Antibody substitutions against a bacterial mannitol-specific IIA protein

The antibody Fv covers a surface of helices and loops on the bacterial PTS system D-mannitol-specific IIA component (Fru family). The site combines exposed hydrophobic side chains with an arginine and several acidic residues.

Target sequence: MTIFNAGNINLTTDANSVKDAIITVGKLLSDNGYVDVGYIDAMLKREGVISTYVGNGVAVPHGIAGSDGLIFKSGISLIRLPHGIKWSDDDEARIIIGIAGKDGTHMDILGKIAMVCSDEDNVEKLLNAESAEEIVKIFEEYEE

Starting Fv: VH: QVQLQESGPGLVKPSQTLSLTCSFSGFSLATSPYSSGWIRQPSGKGLEWLAYIDFDDFTAYNPSLKSRLTISKDTSKNQVSLKITSVTAADTAVYFCAREEDVSYKYWGQGTLVTVSS VL: DIQMTQSTSSLSASVGDRVTITCRASQRIGNRLAWYQQKPGKAVKLLIYYASRLESGVPSRFSGSGSGTDYTLTISSLQQEDFATYFCQQSNFFRSTFGQGTKLEIK

Backbone model:
């Protein structure tokens, strides 16, 4: 799967809230040509329905149903937050992965992310990675 | 007033496909953001999680059974369904559907017994 | 796969006893841990979610604790109606797993 691009990964950013984190990963997707800027609002609407936090400090923001028309091509963005942010009363996120899945591919992308990130050793590798290229390599090791 | 009711065949012959349906009342699958799952319990044994489907149609399956399981949702009928292919006596169990709220299964059906026997 | 282990399959106790049931995860689960009660002929009942939050309508003698990989359900003063089987469950990454269950018996 060639949706992991080092240009969409920012290891030096900061975010202070769920909304801020979602805007940041959505802006990476928009600035790099994956989505229209309106997709950011679709991502915020989707998080408002039910949280996209999945476990192990990982959240996976993506657009609400019906927002496919705002997606130009499939891809992900990723930010890492060294101190984490409270995603809900009981959940803290340190890795935020924005998802754009053209033509319904977001389900396959979510599945790959879950397979990688459900193993806490892989999450530790992501948290300790020294470059965006290293993060891409970690996800590519689980390509099928 | 959320209620879940399982419906199934009661008796299924080995090698056939087991089909189960969970009917919901007291809320709408079309407008509700919560998720649904299937859990089974063989007689005298523990609970075994089988499958999950969220409002976004994302699915997840028990890895040891994954090739045999299909979960689906029909929002127009307010139902969630599970199919298990190639059943054996090991699939004899009480089958529960359940509704997730706050990352836990808060609402459970009463269960339906399925016996796999020739 | 995250495995949940309840090392005690059955436990005998008397009304009024303080009872502790333990659950261990094969990896850290970020407190996404629930406890359920099951009695024969009854629907499964959620007791505790997010490791320590008491579900509405559950008596305050039930409490949950723990973090990381080790979690505990405590019944502070056992009542007659508390004799049942108790299951822990984790709910990370779209996949749930249950512990094997601990049956709480009289005496």
């Amino acid at each position: 799967m060639t949706i992991f691009n080092a240009g969409n990964i920012n290891l030096t950013t900061d975010a202070n809230s769920v909304k801020d984190a979602i805007i940041t990963v959505g802006k990476l997707l928009s600035d790099n040509g994956y989505v229209d800027v309106g997709y950011i609002d679709a991502m915020l609407k989707r998080e408002g329905v039910i949280s996209t936090y999945v476990g192990n400090g990982v959240a996976v923001p993506h657009g609400i149903a019906g927002s496919d028309g705002l997606i130009f091509k499939s891809g992900i963005s990723l930010i890492r937050l060294p101190h984490g942010i409270k995603w809900s009363d009981d959940d803290e996120a340190r890795i935020i992965i924005g998802i754009a899945g053209k033509d319904g591919t977001h389900m396959d992308i979510l599945g790959k992310i879950a397979m990688v990130c459900s193993d806490e050793d892989n999450v530790e590798k992501l948290l300790n990675a020294e470059s965006a290229e290293e993060i891409v390599k970690i996800f590519e090791e689980y390509e099928e | 007033q959320v209620q879940l009711q399982e419906s199934g065949p009661g008796l299924v012959k080995p090698s056939q496909t087991l089909s189960l349906t969970c009917s919901f009342s007291g809320f709408s699958l079309a407008t509700s953001p919560y998720s649904s799952g299937w859990i089974r319990q063989p007689s005298g044994k523990g609970l075994e999680w089988l499958a999950y489907i969220d409002f976004d149609d994302f699915t997840a399956y028990n890895p040891s059974l994954k090739s045999r399981l299909t979960i689906s949702k029909d929002t127009s009928k307010n139902q969630v369904s599970l199919k298990i292919t190639s059943v054996t006596a090991a699939d004899t169990a009480v089958y529960f559907c359940a509704r997730e709220e706050d990352v836990s299964y808060k609402y459970w059906g009463q269960g339906t017994l399925v016996t796999v026997s020739s | 796969d995250i495995q949940m282990t309840q090392s005690t399959s059955s436990l005998s106790a008397s009304v009024g006893d303080r009872v502790t049931i333990t659950c261990r995860a094969s990896q850290r689960i970020g407190n996404r841990l629930a406890w359920y009660q099951q009695k024969p002929g009854k629907a499964v009942k959620l007791l505790i979610y997010y490791a320590s939050r008491l579900e509405s309508g559950v008596p305050s003698r039930f409490s949950g604790s723990g973090s990381g990989t080790d979690y505990t359900l405590t019944i502070s003063s056992l009542q007659q109606e508390d004799f049942a089987t108790y299951f822990c469950q984790q709910s990370n990454f779209f996949r749930s797993t249950f512990g094997q269950g601990t049956k709480l018996e009289i005496k």

Numbering is sequential along each chain. All structures, and the effect of each substitution, are computed rather than measured.

At the start, heavy-chain CDR-H2 lies against target R46, V49, I50, M107 and L110. Light-chain CDR-L3 covers the target's V54 loop and the helix carrying A114, while CDR-L1 and CDR-L2 reach target D90, D91 and E120. Each trial modifies the parent, the best design so far.

Trial 1 makes heavy-chain D56W, replacing an aspartate that forms a salt bridge with target R46. The variant is predicted to bind far more weakly, and no reliable complex emerges. Tryptophan removes the charge pairing and may also be too bulky here.

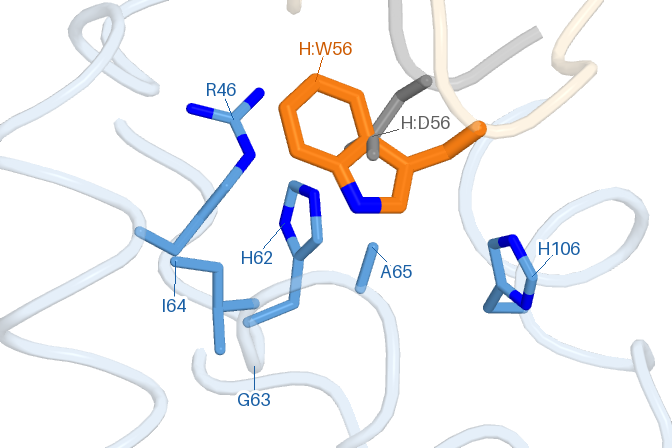
Heavy-chain D56W near target R46 and H62, with the old side chain gray, the new one orange and target residues blue. The close-ups each come from a single predicted structure, whose polar contacts are dashed; a bond that most other predictions lack is treated as absent in the text.

Trial 2 combines heavy-chain P33G/V103P. The original proline grazes target V49 and I50, and the valine has no consistent contact. A much weaker binder is expected, with an uncertain pose. Direct contacts do not explain this, though removing one proline and adding another could reshape the loops.

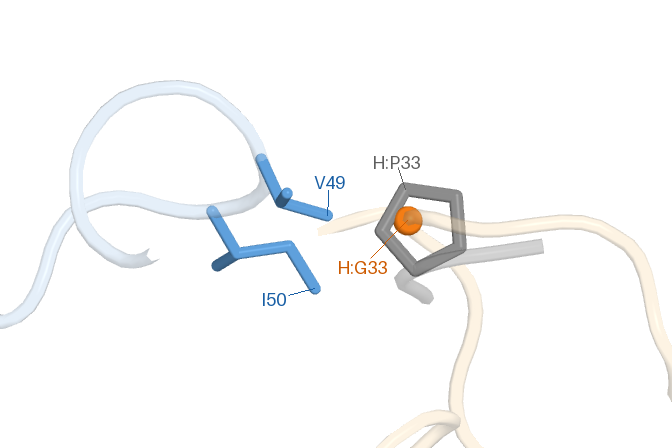
Heavy-chain P33G beside target V49 and I50.

Trial 3 tests light-chain F93L. The phenylalanine packs against target V54, G55, N56, A114, C117 and S118, and its backbone hydrogen-bonds to that of V54. This design is predicted to bind more tightly and becomes the parent. Leucine keeps all those contacts, and light-chain Q27 gains a hydrogen bond to the target E120 backbone. The smaller side chain may settle more easily between loop and helix.

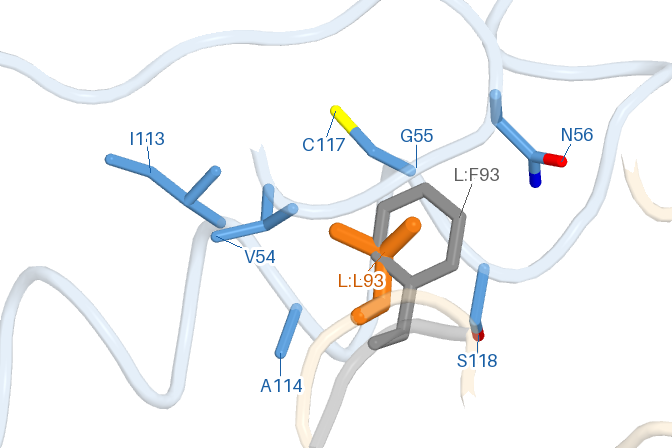
Light-chain F93L among target V54, G55, N56, A114, C117 and S118.

In trial 4, light-chain F94I replaces a ring resting on target V54 and L110. The result is expected to be a weaker binder. Isoleucine touches both residues, but light-chain Q27 loses its bond to target E120 and light-chain R32 leaves target Y53. Branching close to the backbone may shift how the light chain sits.

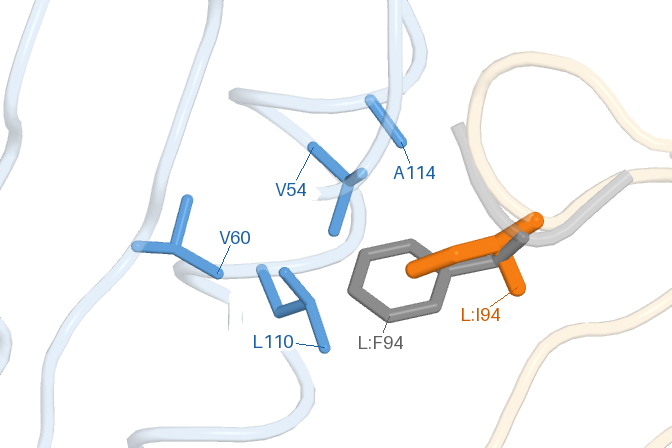
Light-chain F94I near target V54, L110 and A114.

Trial 5 pairs heavy-chain F55D, at a ring covering target R46, V49 and I50, with light-chain L93F, between the target's V54 loop and A114 helix. The pair is predicted to bind far more weakly and cannot be placed reliably. Because L93F restores the starting residue, only F55D separates this variant from the starting design. Aspartate probably suits the hydrophobic patch poorly, despite the nearby arginine.

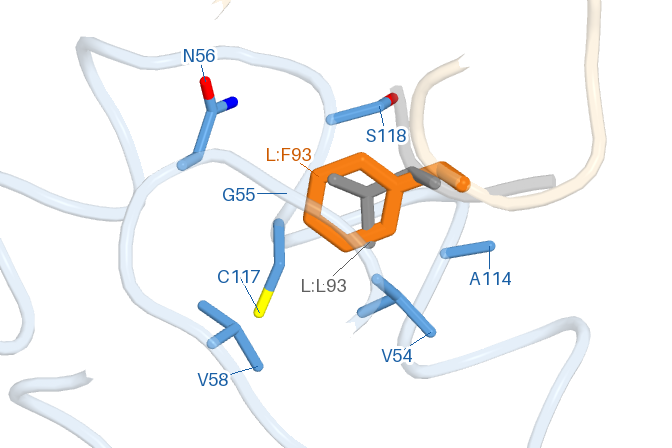
Light-chain L93F among target V54, N56, A114 and C117.

Trial 6 joins heavy-chain S35N with light-chain G30A. The serine has no lasting target contact, and the glycine brushes target D90. A far weaker binder is expected, without a dependable pose. These sparse contacts offer no explanation, although either larger side chain might disturb its own loop.

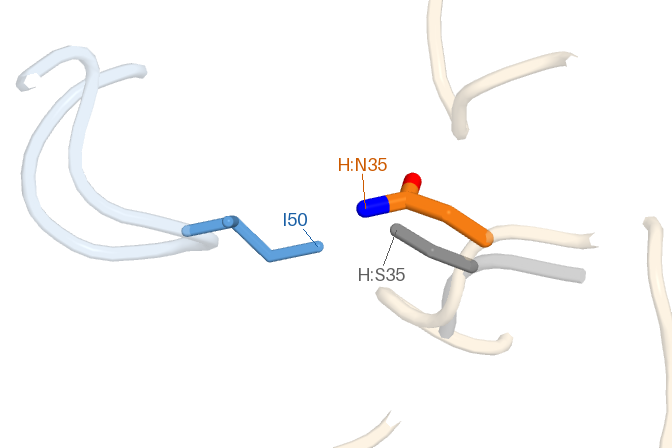
Heavy-chain S35N with target I50.

Trial 7 introduces heavy-chain F55W and light-chain L93W. The phenylalanine covers target R46, V49 and I50, while the leucine lies between the target's V54 loop and A114 helix. The variant is predicted to bind more weakly. Heavy-chain W55 keeps the same partners. Light-chain W93 loses target N56 but adds V58 and I113, plus hydrogen bonds to the G55 and C117 backbones. The extra bulk may cost more than these contacts return, but neither substitution is isolated.

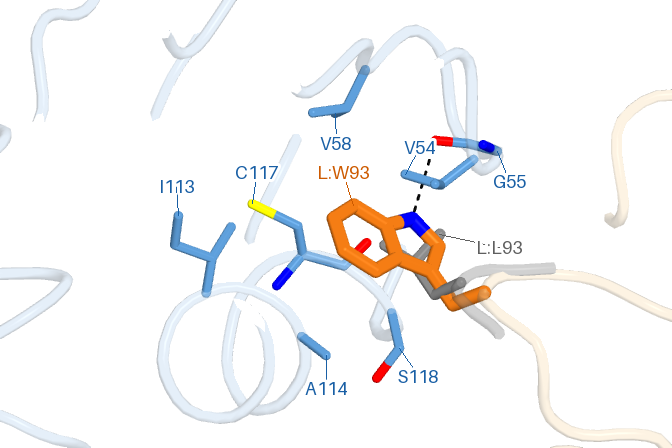
Light-chain L93W among target G55, V58, I113 and C117.

Trial 8 makes heavy-chain D56E. In the parent, the aspartate lies against target R46, forms a salt bridge with it and hydrogen-bonds to target H62. The new design is expected to be a much stronger binder and is carried forward. Glutamate makes the same interactions, while light-chain Y50 loses a hydrogen bond to target D91. No new contact explains the gain; the extra methylene may let the carboxylate reach its partners with better geometry.

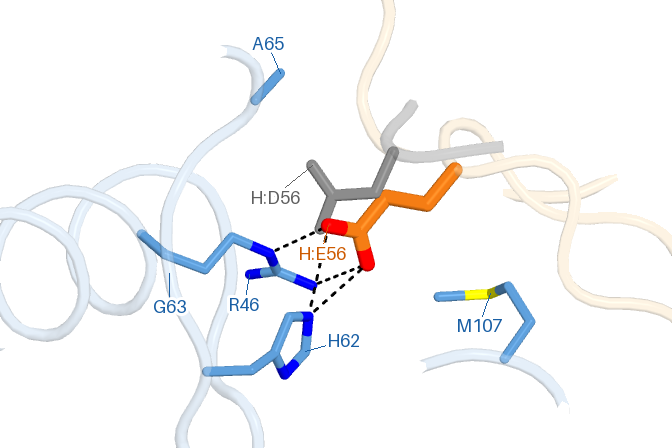
Heavy-chain D56E beside target R46 and H62.

In trial 9, light-chain F94T replaces a ring that now touches target V54, L110 and A114. It is predicted to bind much more weakly. Threonine retains only A114, and light-chain R28 loses a salt bridge with target E124. A small polar side chain probably leaves this hydrophobic surface poorly covered.

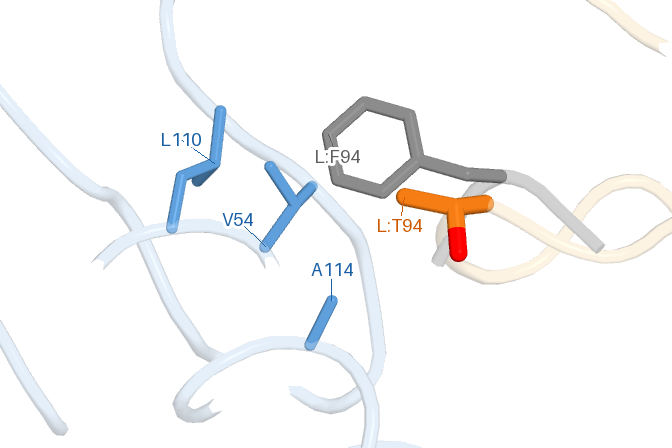
Light-chain F94T near target V54, L110 and A114.

Trial 10 combines heavy-chain D57W, at a residue skimming target M107, with light-chain F94M, at the ring on target V54, L110 and A114. The combination is expected to be a weaker binder. Tryptophan still only skims M107, and methionine loses A114. Heavy-chain Y34 and F55 both leave target I50, and the bridge from light-chain R28 to target E124 breaks. Either substitution could be shifting the interface.

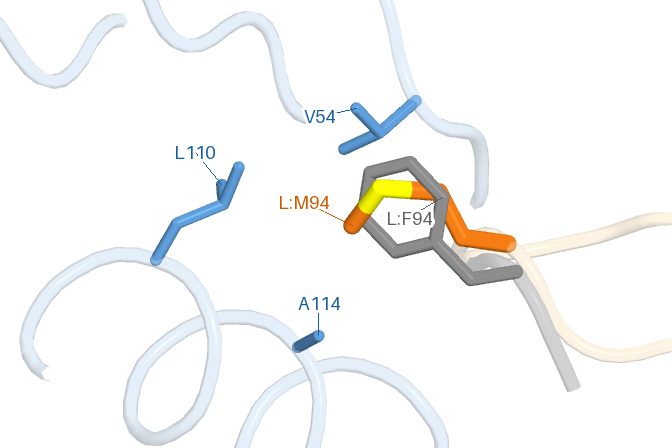
Light-chain F94M near target V54, L110 and A114.

Trial 11 tests heavy-chain F55M with light-chain Q27N. The phenylalanine spans target R46, V49 and I50; the glutamine touches target E120 and hydrogen-bonds to the S118 and E120 backbones. This variant is predicted to bind far more weakly. Methionine holds only V49, and asparagine merely grazes target D119, E120 and D121. Reduced packing and shorter reach may both contribute.

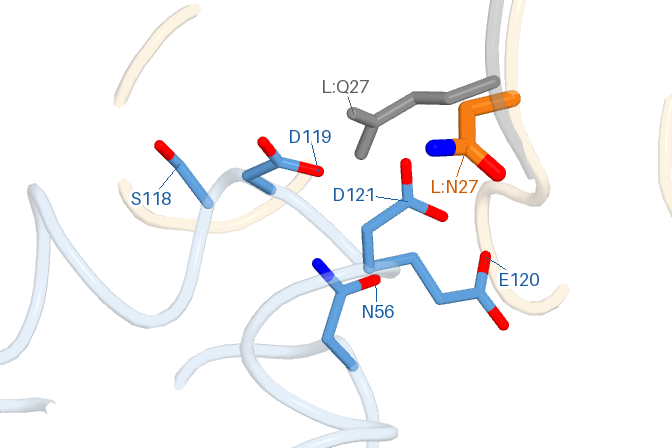
Light-chain Q27N beside target S118, D119, E120 and D121.

In trial 12, light-chain N92H changes a residue hydrogen-bonded to target N56. A much weaker binder is expected. Histidine keeps that bond and adds packing, but light-chain Q27 and R28 lose hydrogen bonds to target E120, and R28 loses its bridge to target E124. Accommodating the ring may displace neighboring CDR-L1.

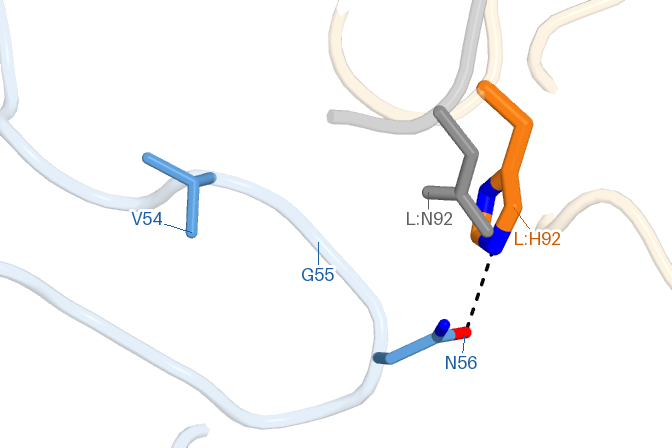
Light-chain N92H beside target V54, G55 and N56.

Trial 13 pairs heavy-chain F55I with light-chain R32I. The phenylalanine contacts target R46, V49 and I50, while the arginine lies against target Y53 and forms a salt bridge with target D91. The design is predicted to bind far more weakly, and its placement is unresolved. Losing either the broad ring or the charge pair could be responsible.

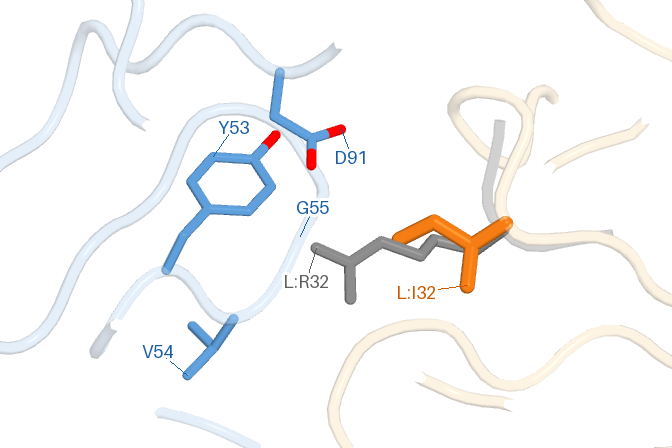
Light-chain R32I near target Y53 and D91.

Trial 14 makes light-chain Q27S, at the glutamine bonded to the target S118 and E120 backbones. This is expected to be a weaker binder. Serine makes only a glancing contact with target D119. Like asparagine, it appears too short to supply those hydrogen bonds.

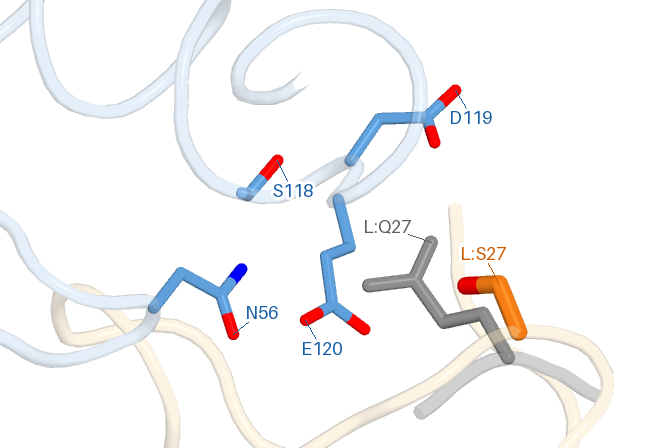
Light-chain Q27S beside target S118, D119 and E120.

Trial 15 introduces heavy-chain S36F/A60I, where neither original residue consistently touches the target. The variant is predicted to bind more tightly and becomes the parent. Phenylalanine makes no steady contact, and isoleucine just reaches target A114. Light-chain Y50 regains its bond to target D91, while heavy-chain Y34 leaves target I50 and light-chain N92 loses a hydrogen bond to target N56. The contacts do not clearly explain the gain. Better packing within the antibody is possible, and neither substitution can be credited alone.

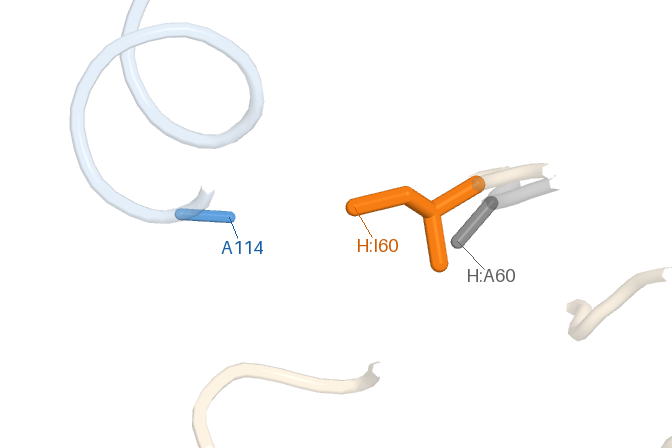
Heavy-chain A60I with target A114.

Trial 16 tests heavy-chain E56P, replacing the glutamate that engages target R46 and H62. It is expected to be a far weaker binder, with no trustworthy pose. Proline cannot supply the carboxylate's interactions and may also distort CDR-H2.

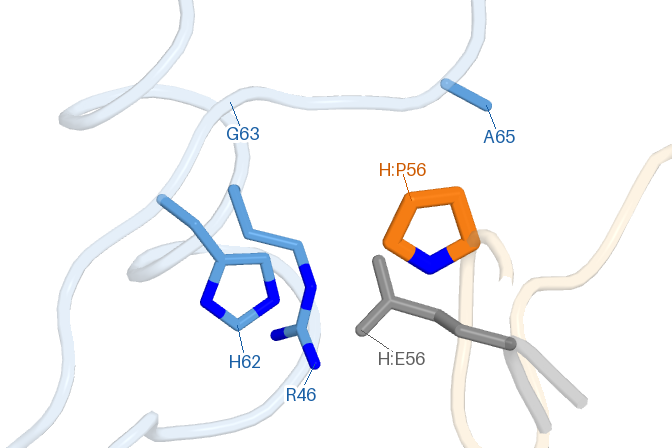
Heavy-chain E56P near target R46 and H62.

The best design carries light-chain F93L and heavy-chain S36F/D56E/A60I. It is predicted to bind much more tightly than the starting Fv, and its interface is modelled with confidence.

Final Fv: VH: QVQLQESGPGLVKPSQTLSLTCSFSGFSLATSPYSFGWIRQPSGKGLEWLAYIDFEDFTIYNPSLKSRLTISKDTSKNQVSLKITSVTAADTAVYFCAREEDVSYKYWGQGTLVTVSS VL: DIQMTQSTSSLSASVGDRVTITCRASQRIGNRLAWYQQKPGKAVKLLIYYASRLESGVPSRFSGSGSGTDYTLTISSLQQEDFATYFCQQSNLFRSTFGQGTKLEIK

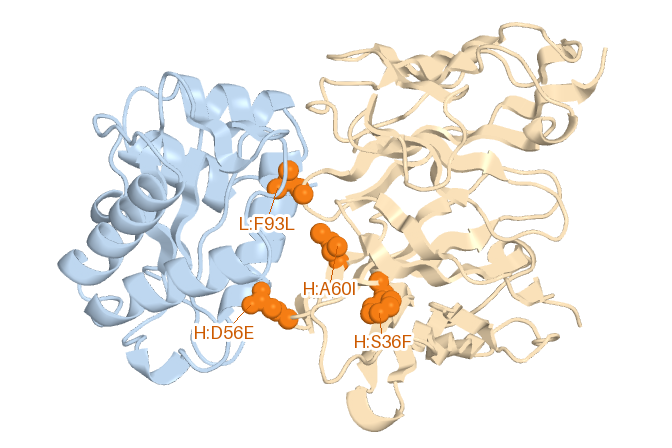
The final complex, with the target pale blue, the binder pale orange and side chains that differ from the start as orange spheres.

On the heavy chain, the predictions favor an acidic residue at position 56, preferably glutamate, facing target R46 and H62. They favor phenylalanine at 55 over target V49 and I50, although every replacement there came with a second substitution. Heavy-chain F58 covers target M107 and L110 but remains untested. Larger hydrophobic residues at heavy-chain 36 and 60 are favored as a pair.

On the light chain, the predictions favor leucine at 93 between the target's V54 loop and A114 helix, phenylalanine at 94 on target V54 and L110, and asparagine over histidine at 92. Position 27 appears to need glutamine's reach to the target backbone. Light-chain R28, R32, R53 and R95 pair with target E120, D91, D90 and E144, respectively, though none is tested alone. The predictions argue against removing the heavy-chain 56 charge, shortening light-chain 27, giving up the light-chain 94 ring, or assuming that loop residues with little target contact can be changed freely.